Variants of a minibinder against a Knr4/Smi1-like protein

The target is a Knr4/Smi1-like domain-containing protein from Pseudomonadota.

Target sequence: MPSIPNEYINYVRTKGAFEGLTRDETEPGYVALWPLEELTKNNADIEIEMYAPGFVAFGGNGGGEVLAFDATGAVFMLPLIGMESKYATRIAEDFKELTTRFEI

Starting binder sequence: MLERLARILRRKDLPAKLRMAWNALRFVVRGIDPGEEPSRRQRRSLAKAAEAIIRYVEENWEEVKKEPWGPAAREAVELLRELL

Every structure and outcome here comes from computational prediction, not from an experiment.

1. The first mutation is p.Ala52Phe, in the binder's third helix, where the alanine rests against Gly63 in a target loop. After this change, the binder is predicted to bind much more tightly. The ring keeps that contact and reaches the target's Gly64 and Ile81, although binder Arg41 loses its salt bridge to target Asp24. Glycines leave their backbone exposed, and a flat ring probably covers this surface far better than a methyl group. This variant becomes the baseline.

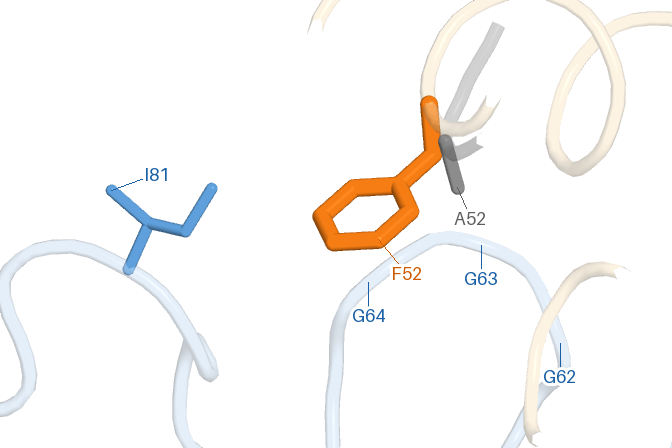
The p.Ala52Phe site with target Gly62, Gly63, Gly64 and Ile81, showing the old side chain in gray, the new one in orange and target residues in blue. These views use one predicted model apiece and draw its polar contacts as dashes; some don't hold up in repeat predictions, and the text doesn't count them.

2. In p.Ser45Ile/p.Ala49His, two small residues of helix 3 grow. Ser45 grazes target Leu21, Gly29 and Tyr30, and Ala49 grazes target Gly62 and Gly63. We'd expect binding to be far weaker than the baseline's. The binder cannot be placed reliably; crowding against the target loops is plausible, but this pair alone cannot tell us which mutation is responsible.

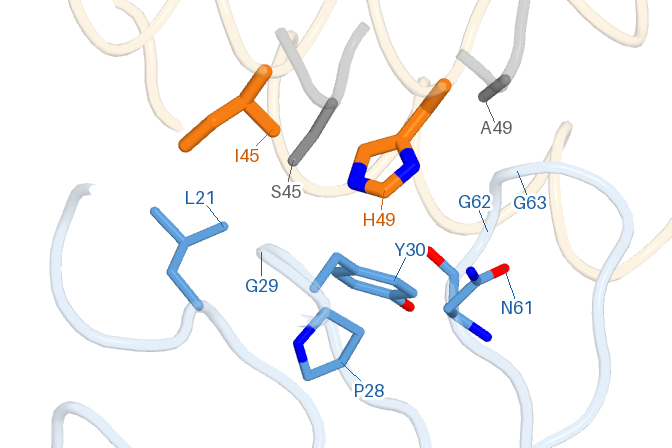
The p.Ser45Ile/p.Ala49His sites, with target residues including Leu21, Tyr30, Gly62 and Gly63.

3. The mutation p.Phe27Tyr adds a hydroxyl to a helix 2 ring that lies on the target's strand residues Glu19, Gly20 and Tyr30. The modeled interaction is essentially undisturbed. Tyrosine keeps those contacts and also meets target Leu21, suggesting that the shared ring is what matters. The baseline retains Phe27.

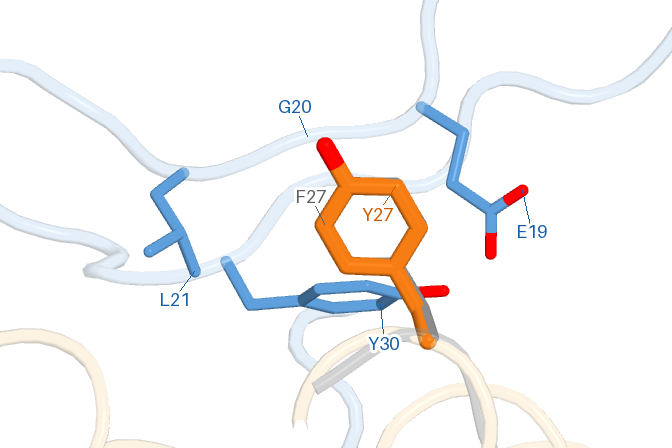
A view of p.Phe27Tyr with target Glu19, Gly20, Leu21 and Tyr30.

4. With p.Phe52Ser, a small polar residue replaces the ring covering target Gly63, Gly64 and Ile81. The variant behaves in the prediction as a severely compromised binder. Serine touches target Gly63 and hydrogen bonds to the Gly64 backbone, but no longer reaches Ile81. That bond apparently cannot make up for the lost packing.

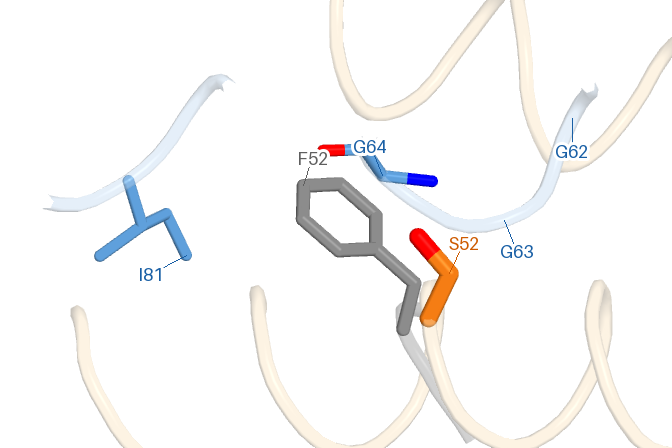
A view of p.Phe52Ser with target Gly62, Gly63, Gly64 and Ile81.

5. In helix 2, p.Ala24Met lengthens a side chain that sits against target Tyr30 and Gly62. When it is modeled, the complex is strongly destabilized. No trustworthy arrangement emerges, so the new contacts are unknown. The helix probably approaches the target too closely here to accommodate methionine.

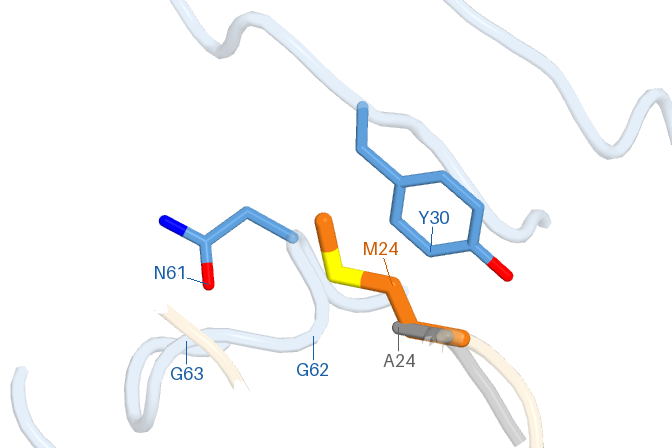
The p.Ala24Met site beside target Tyr30, Asn61, Gly62 and Gly63.

6. The pair p.Lys17Val/p.Lys48Tyr alters helices 2 and 3. Lys17 leans on target Leu80 and hydrogen bonds to its backbone, while Lys48 only brushes target Glu27, Pro28, Gly62 and Gly63. After these mutations, the binder is predicted to bind much more loosely, and its position is uncertain. Valine has neither lysine's reach nor its amino group, which could matter, but the tyrosine may also contribute.

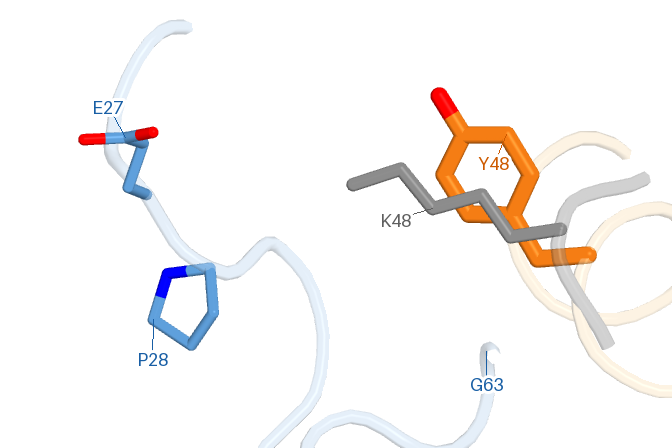
The p.Lys48Tyr mutation with target Glu27, Pro28 and Gly63.

7. The mutation p.Arg44Gly removes a helix 3 side chain that lies against the target's Glu25 and hydrogen bonds to its backbone. We'd expect weaker binding than the baseline's. Glycine makes no lasting contact, and binder Arg40 also stops packing against target Glu25. Losing this hold is the likely cause, perhaps compounded by glycine's tendency to loosen helices.

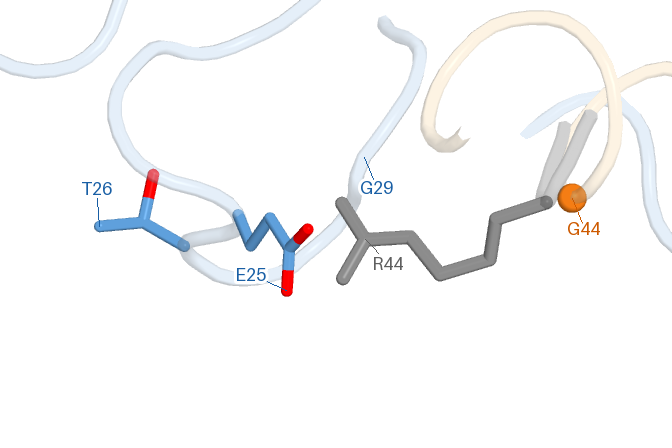
The p.Arg44Gly site with target Glu25, Thr26 and Gly29.

8. Both mutations of p.Ala21Leu/p.Phe27Thr fall in helix 2, where Ala21 just reaches target Gly62 and Phe27 covers target Glu19, Gly20 and Tyr30. Together they badly undermine the predicted interaction, leaving no dependable bound structure. Threonine may be too short to replace the ring, and leucine may crowd the target loop; the two effects cannot be separated.

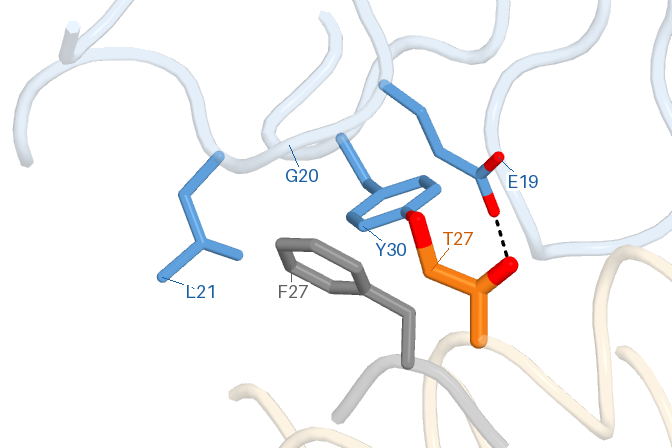
The p.Phe27Thr mutation with target Glu19, Gly20, Leu21 and Tyr30.

9. Variant p.Phe27Glu/p.Arg44Gly replaces the same ring, along with the arginine that holds target Glu25. It behaves computationally as a much poorer binder, with no well-defined placement. Since p.Arg44Gly alone costs less, the glutamate probably adds to the damage, by removing aromatic packing and perhaps by bringing negative charge near target Glu19.

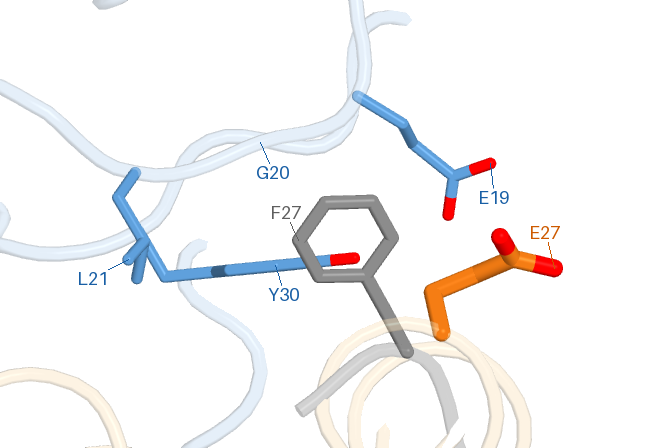
The p.Phe27Glu mutation with target Glu19, Gly20, Leu21 and Tyr30.

10. With p.Phe52Leu, the residue facing target Gly63, Gly64 and Ile81 stays hydrophobic but loses its ring. The modeled complex is greatly destabilized, and its geometry is too uncertain to assign contacts. Hydrophobicity alone seems insufficient here, perhaps because a smaller, branched side chain cannot lie flat on the glycine backbone.

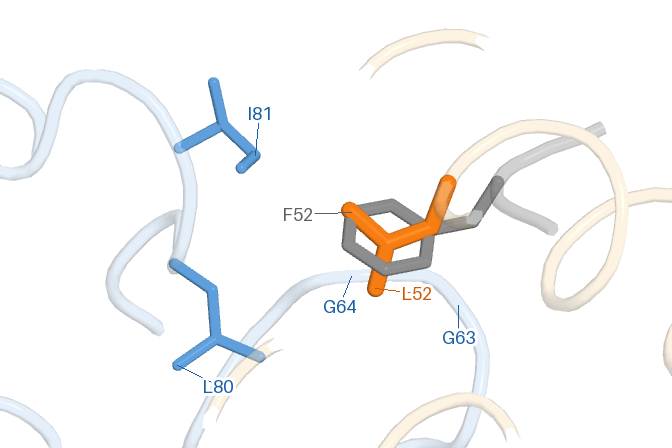
A view of p.Phe52Leu with target Gly63, Gly64, Leu80 and Ile81.

11. The pair p.Arg40Glu/p.Arg44Gly changes the helix 3 arginines that engage target Glu25, Arg40 through a salt bridge and Arg44 through a hydrogen bond to its backbone. Afterward, the binder is expected to bind far more loosely. Gly44 has no stable partner, and binder Glu40 sits near the similarly charged target Glu25. Trading attraction for repulsion plausibly explains why the loss exceeds that of p.Arg44Gly alone.

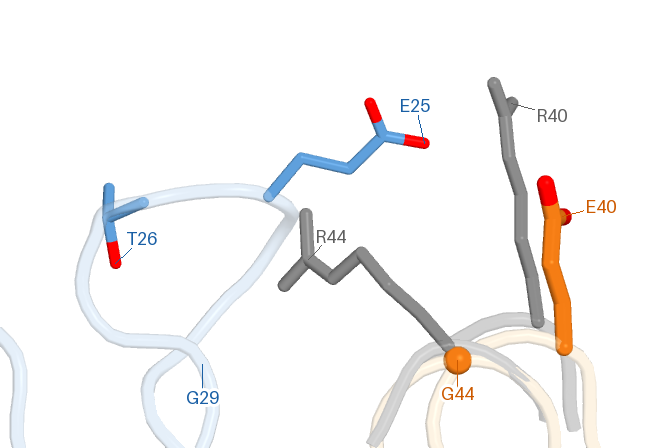
The p.Arg40Glu/p.Arg44Gly sites with target Glu25, Thr26 and Gly29.

12. The mutation p.Lys48Leu replaces the lysine that skims target Glu27, Pro28, Gly62 and Gly63. We'd expect binding to fall well below the baseline's. Leucine skims only the glycines; elsewhere, binder Arg40 loses its packing against target Glu25, while binder Arg41 regains its salt bridge to target Asp24. These shifts do not explain so large a drop, though positive charge may be useful near this acidic stretch.

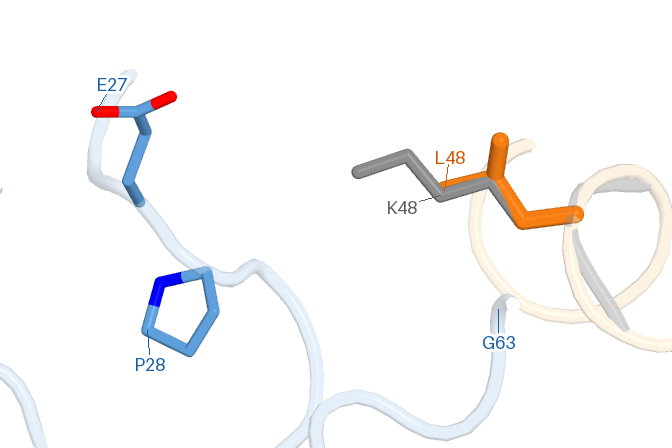
The p.Lys48Leu site beside target Glu27, Pro28 and Gly63.

13. In p.Ser45Lys/p.Phe52Asn, lysine replaces the serine bordering target Leu21, Gly29 and Tyr30, and asparagine replaces the ring on target Gly63, Gly64 and Ile81. The computed interaction is severely undermined, and the binder finds no convincing position. Losing the ring could be enough, judging by serine and leucine at position 52, but the lysine's share is unknown.

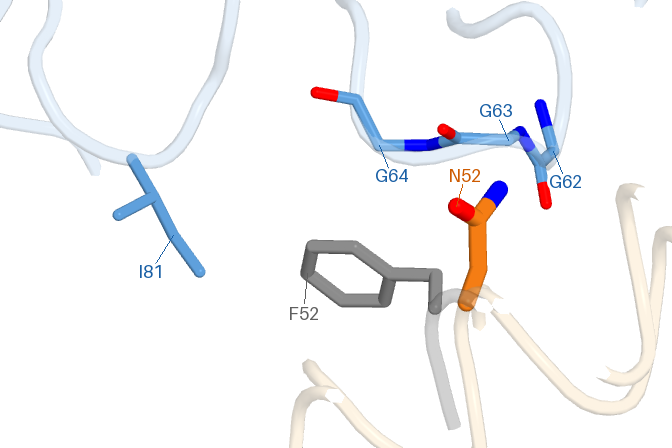
The p.Phe52Asn mutation, overlaid on the baseline's pose, with target Gly62, Gly63, Gly64 and Ile81.

14. Variant p.Ala16Leu/p.Ser45Ile enlarges Ala16 in helix 2, which lightly touches target Asp45, and Ser45, at the edge of target Leu21, Gly29 and Tyr30. It behaves in the prediction as an improved binder and becomes the baseline. Leu16 settles against the target's helical Asn42 and Asp45, and Ile45 against target Gly29 and Tyr30, although binder Phe52 slips off target Gly63. Added packing probably explains the gain, but neither mutation can take the credit alone. Since isoleucine fits here, His49 becomes the likelier culprit in variant 2.

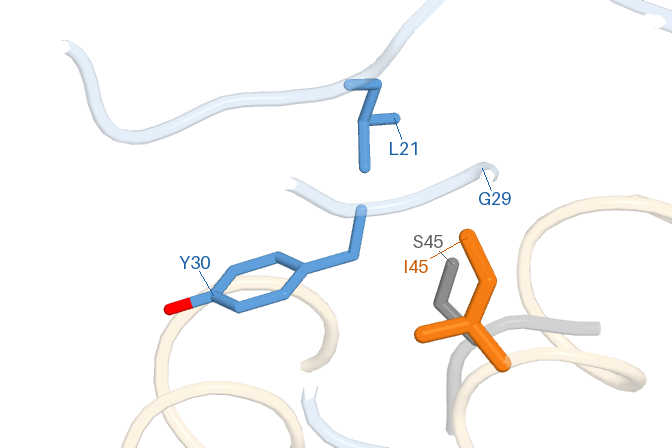
The p.Ser45Ile mutation with target Leu21, Gly29 and Tyr30.

15. The mutation p.Leu25Phe changes a helix 2 residue with no persistent target contact. When it is modeled, the complex is essentially unaffected. Phenylalanine finds no partner on the target either, which presumably explains the result, and the baseline keeps Leu25.

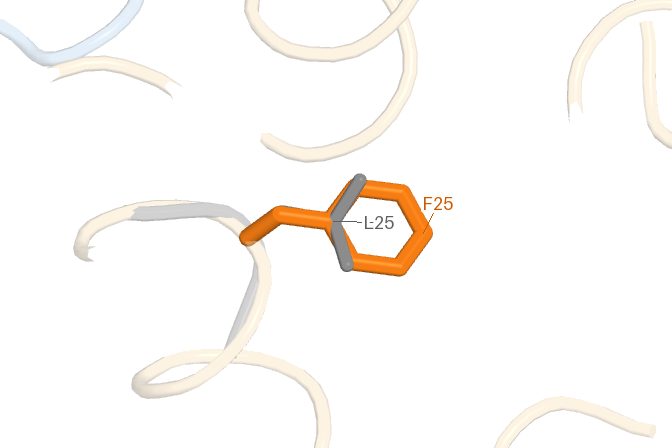
The p.Leu25Phe site, with no target residue near enough to draw.

16. The pair p.Leu16Gly/p.Phe52Tyr removes the side chain touching target Asn42 and Asp45, and adds a hydroxyl to the ring now resting on target Gly64, Leu80 and Ile81. After these changes, the binder is predicted to bind more loosely. Tyr52 preserves the ring's contacts, whereas Gly16 disengages and binder Ile45 loses target Tyr30. That points toward the glycine, though a cost from the hydroxyl cannot be excluded.

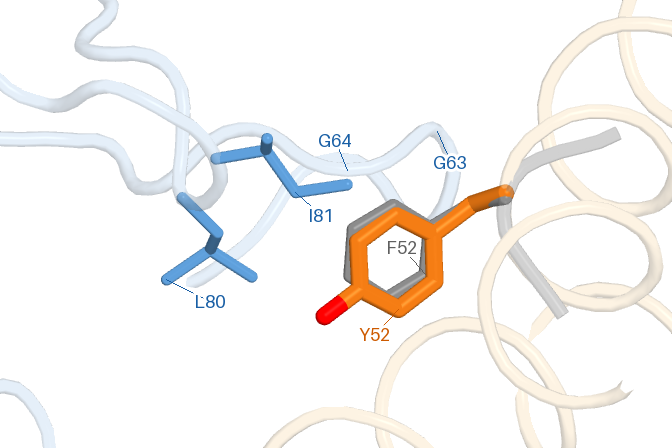
The p.Phe52Tyr mutation with target Gly63, Gly64, Leu80 and Ile81.

17. In helix 4, p.Pro71Lys replaces a proline that has no regular contact with the target. We'd expect binding on par with the baseline's. Lysine also stays clear, so this position probably lies outside the interface. The mutation is not kept.

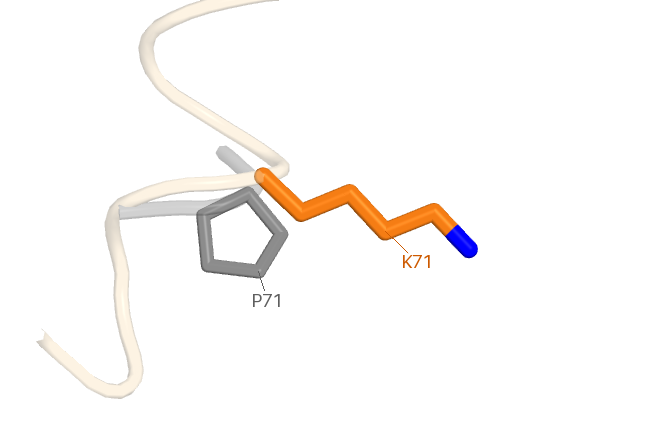
The p.Pro71Lys site, with no target residue within drawing range.

The best design is variant 14, which carries p.Ala16Leu/p.Ser45Ile/p.Ala52Phe relative to the start. Its interface is confidently modeled, and its predicted binding is far stronger than the starting design's.

Final sequence: MLERLARILRRKDLPLKLRMAWNALRFVVRGIDPGEEPSRRQRRILAKAAEFIIRYVEENWEEVKKEPWGPAAREAVELLRELL

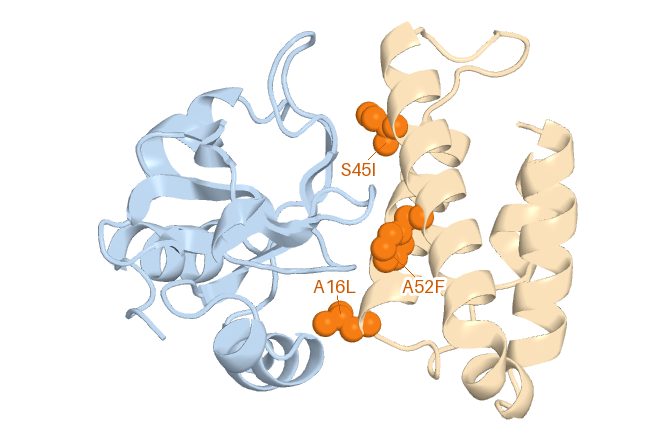
The whole final complex, with the target in pale blue, the binder in pale orange and the side chains of p.Ala16Leu/p.Ser45Ile/p.Ala52Phe as orange spheres.

Against this target, the predictions favor aromatic rings over exposed glycines: binder Phe52 on target Gly64, Leu80 and Ile81, and phenylalanine or tyrosine at binder position 27 on target Glu19, Gly20, Leu21 and Tyr30. Hydrophobic Leu16 and Ile45, introduced together, extend the binder's packing, while position 24 does much better as alanine than as methionine. The binder's Lys17, Met20, Arg41 and Arg55 complete the modeled interface, reaching target Leu80, Trp34, Glu103 and Ile81 respectively, though none is varied alone.

The predictions also favor keeping binder Arg40, Arg44 and Lys48 near the target's acidic stretch around Glu25. They argue against losing either ring and against glycine at position 44. Less certainly, because the evidence comes from paired mutations, they disfavor glutamate at binder positions 27 and 40, glycine at 16 and histidine at 49.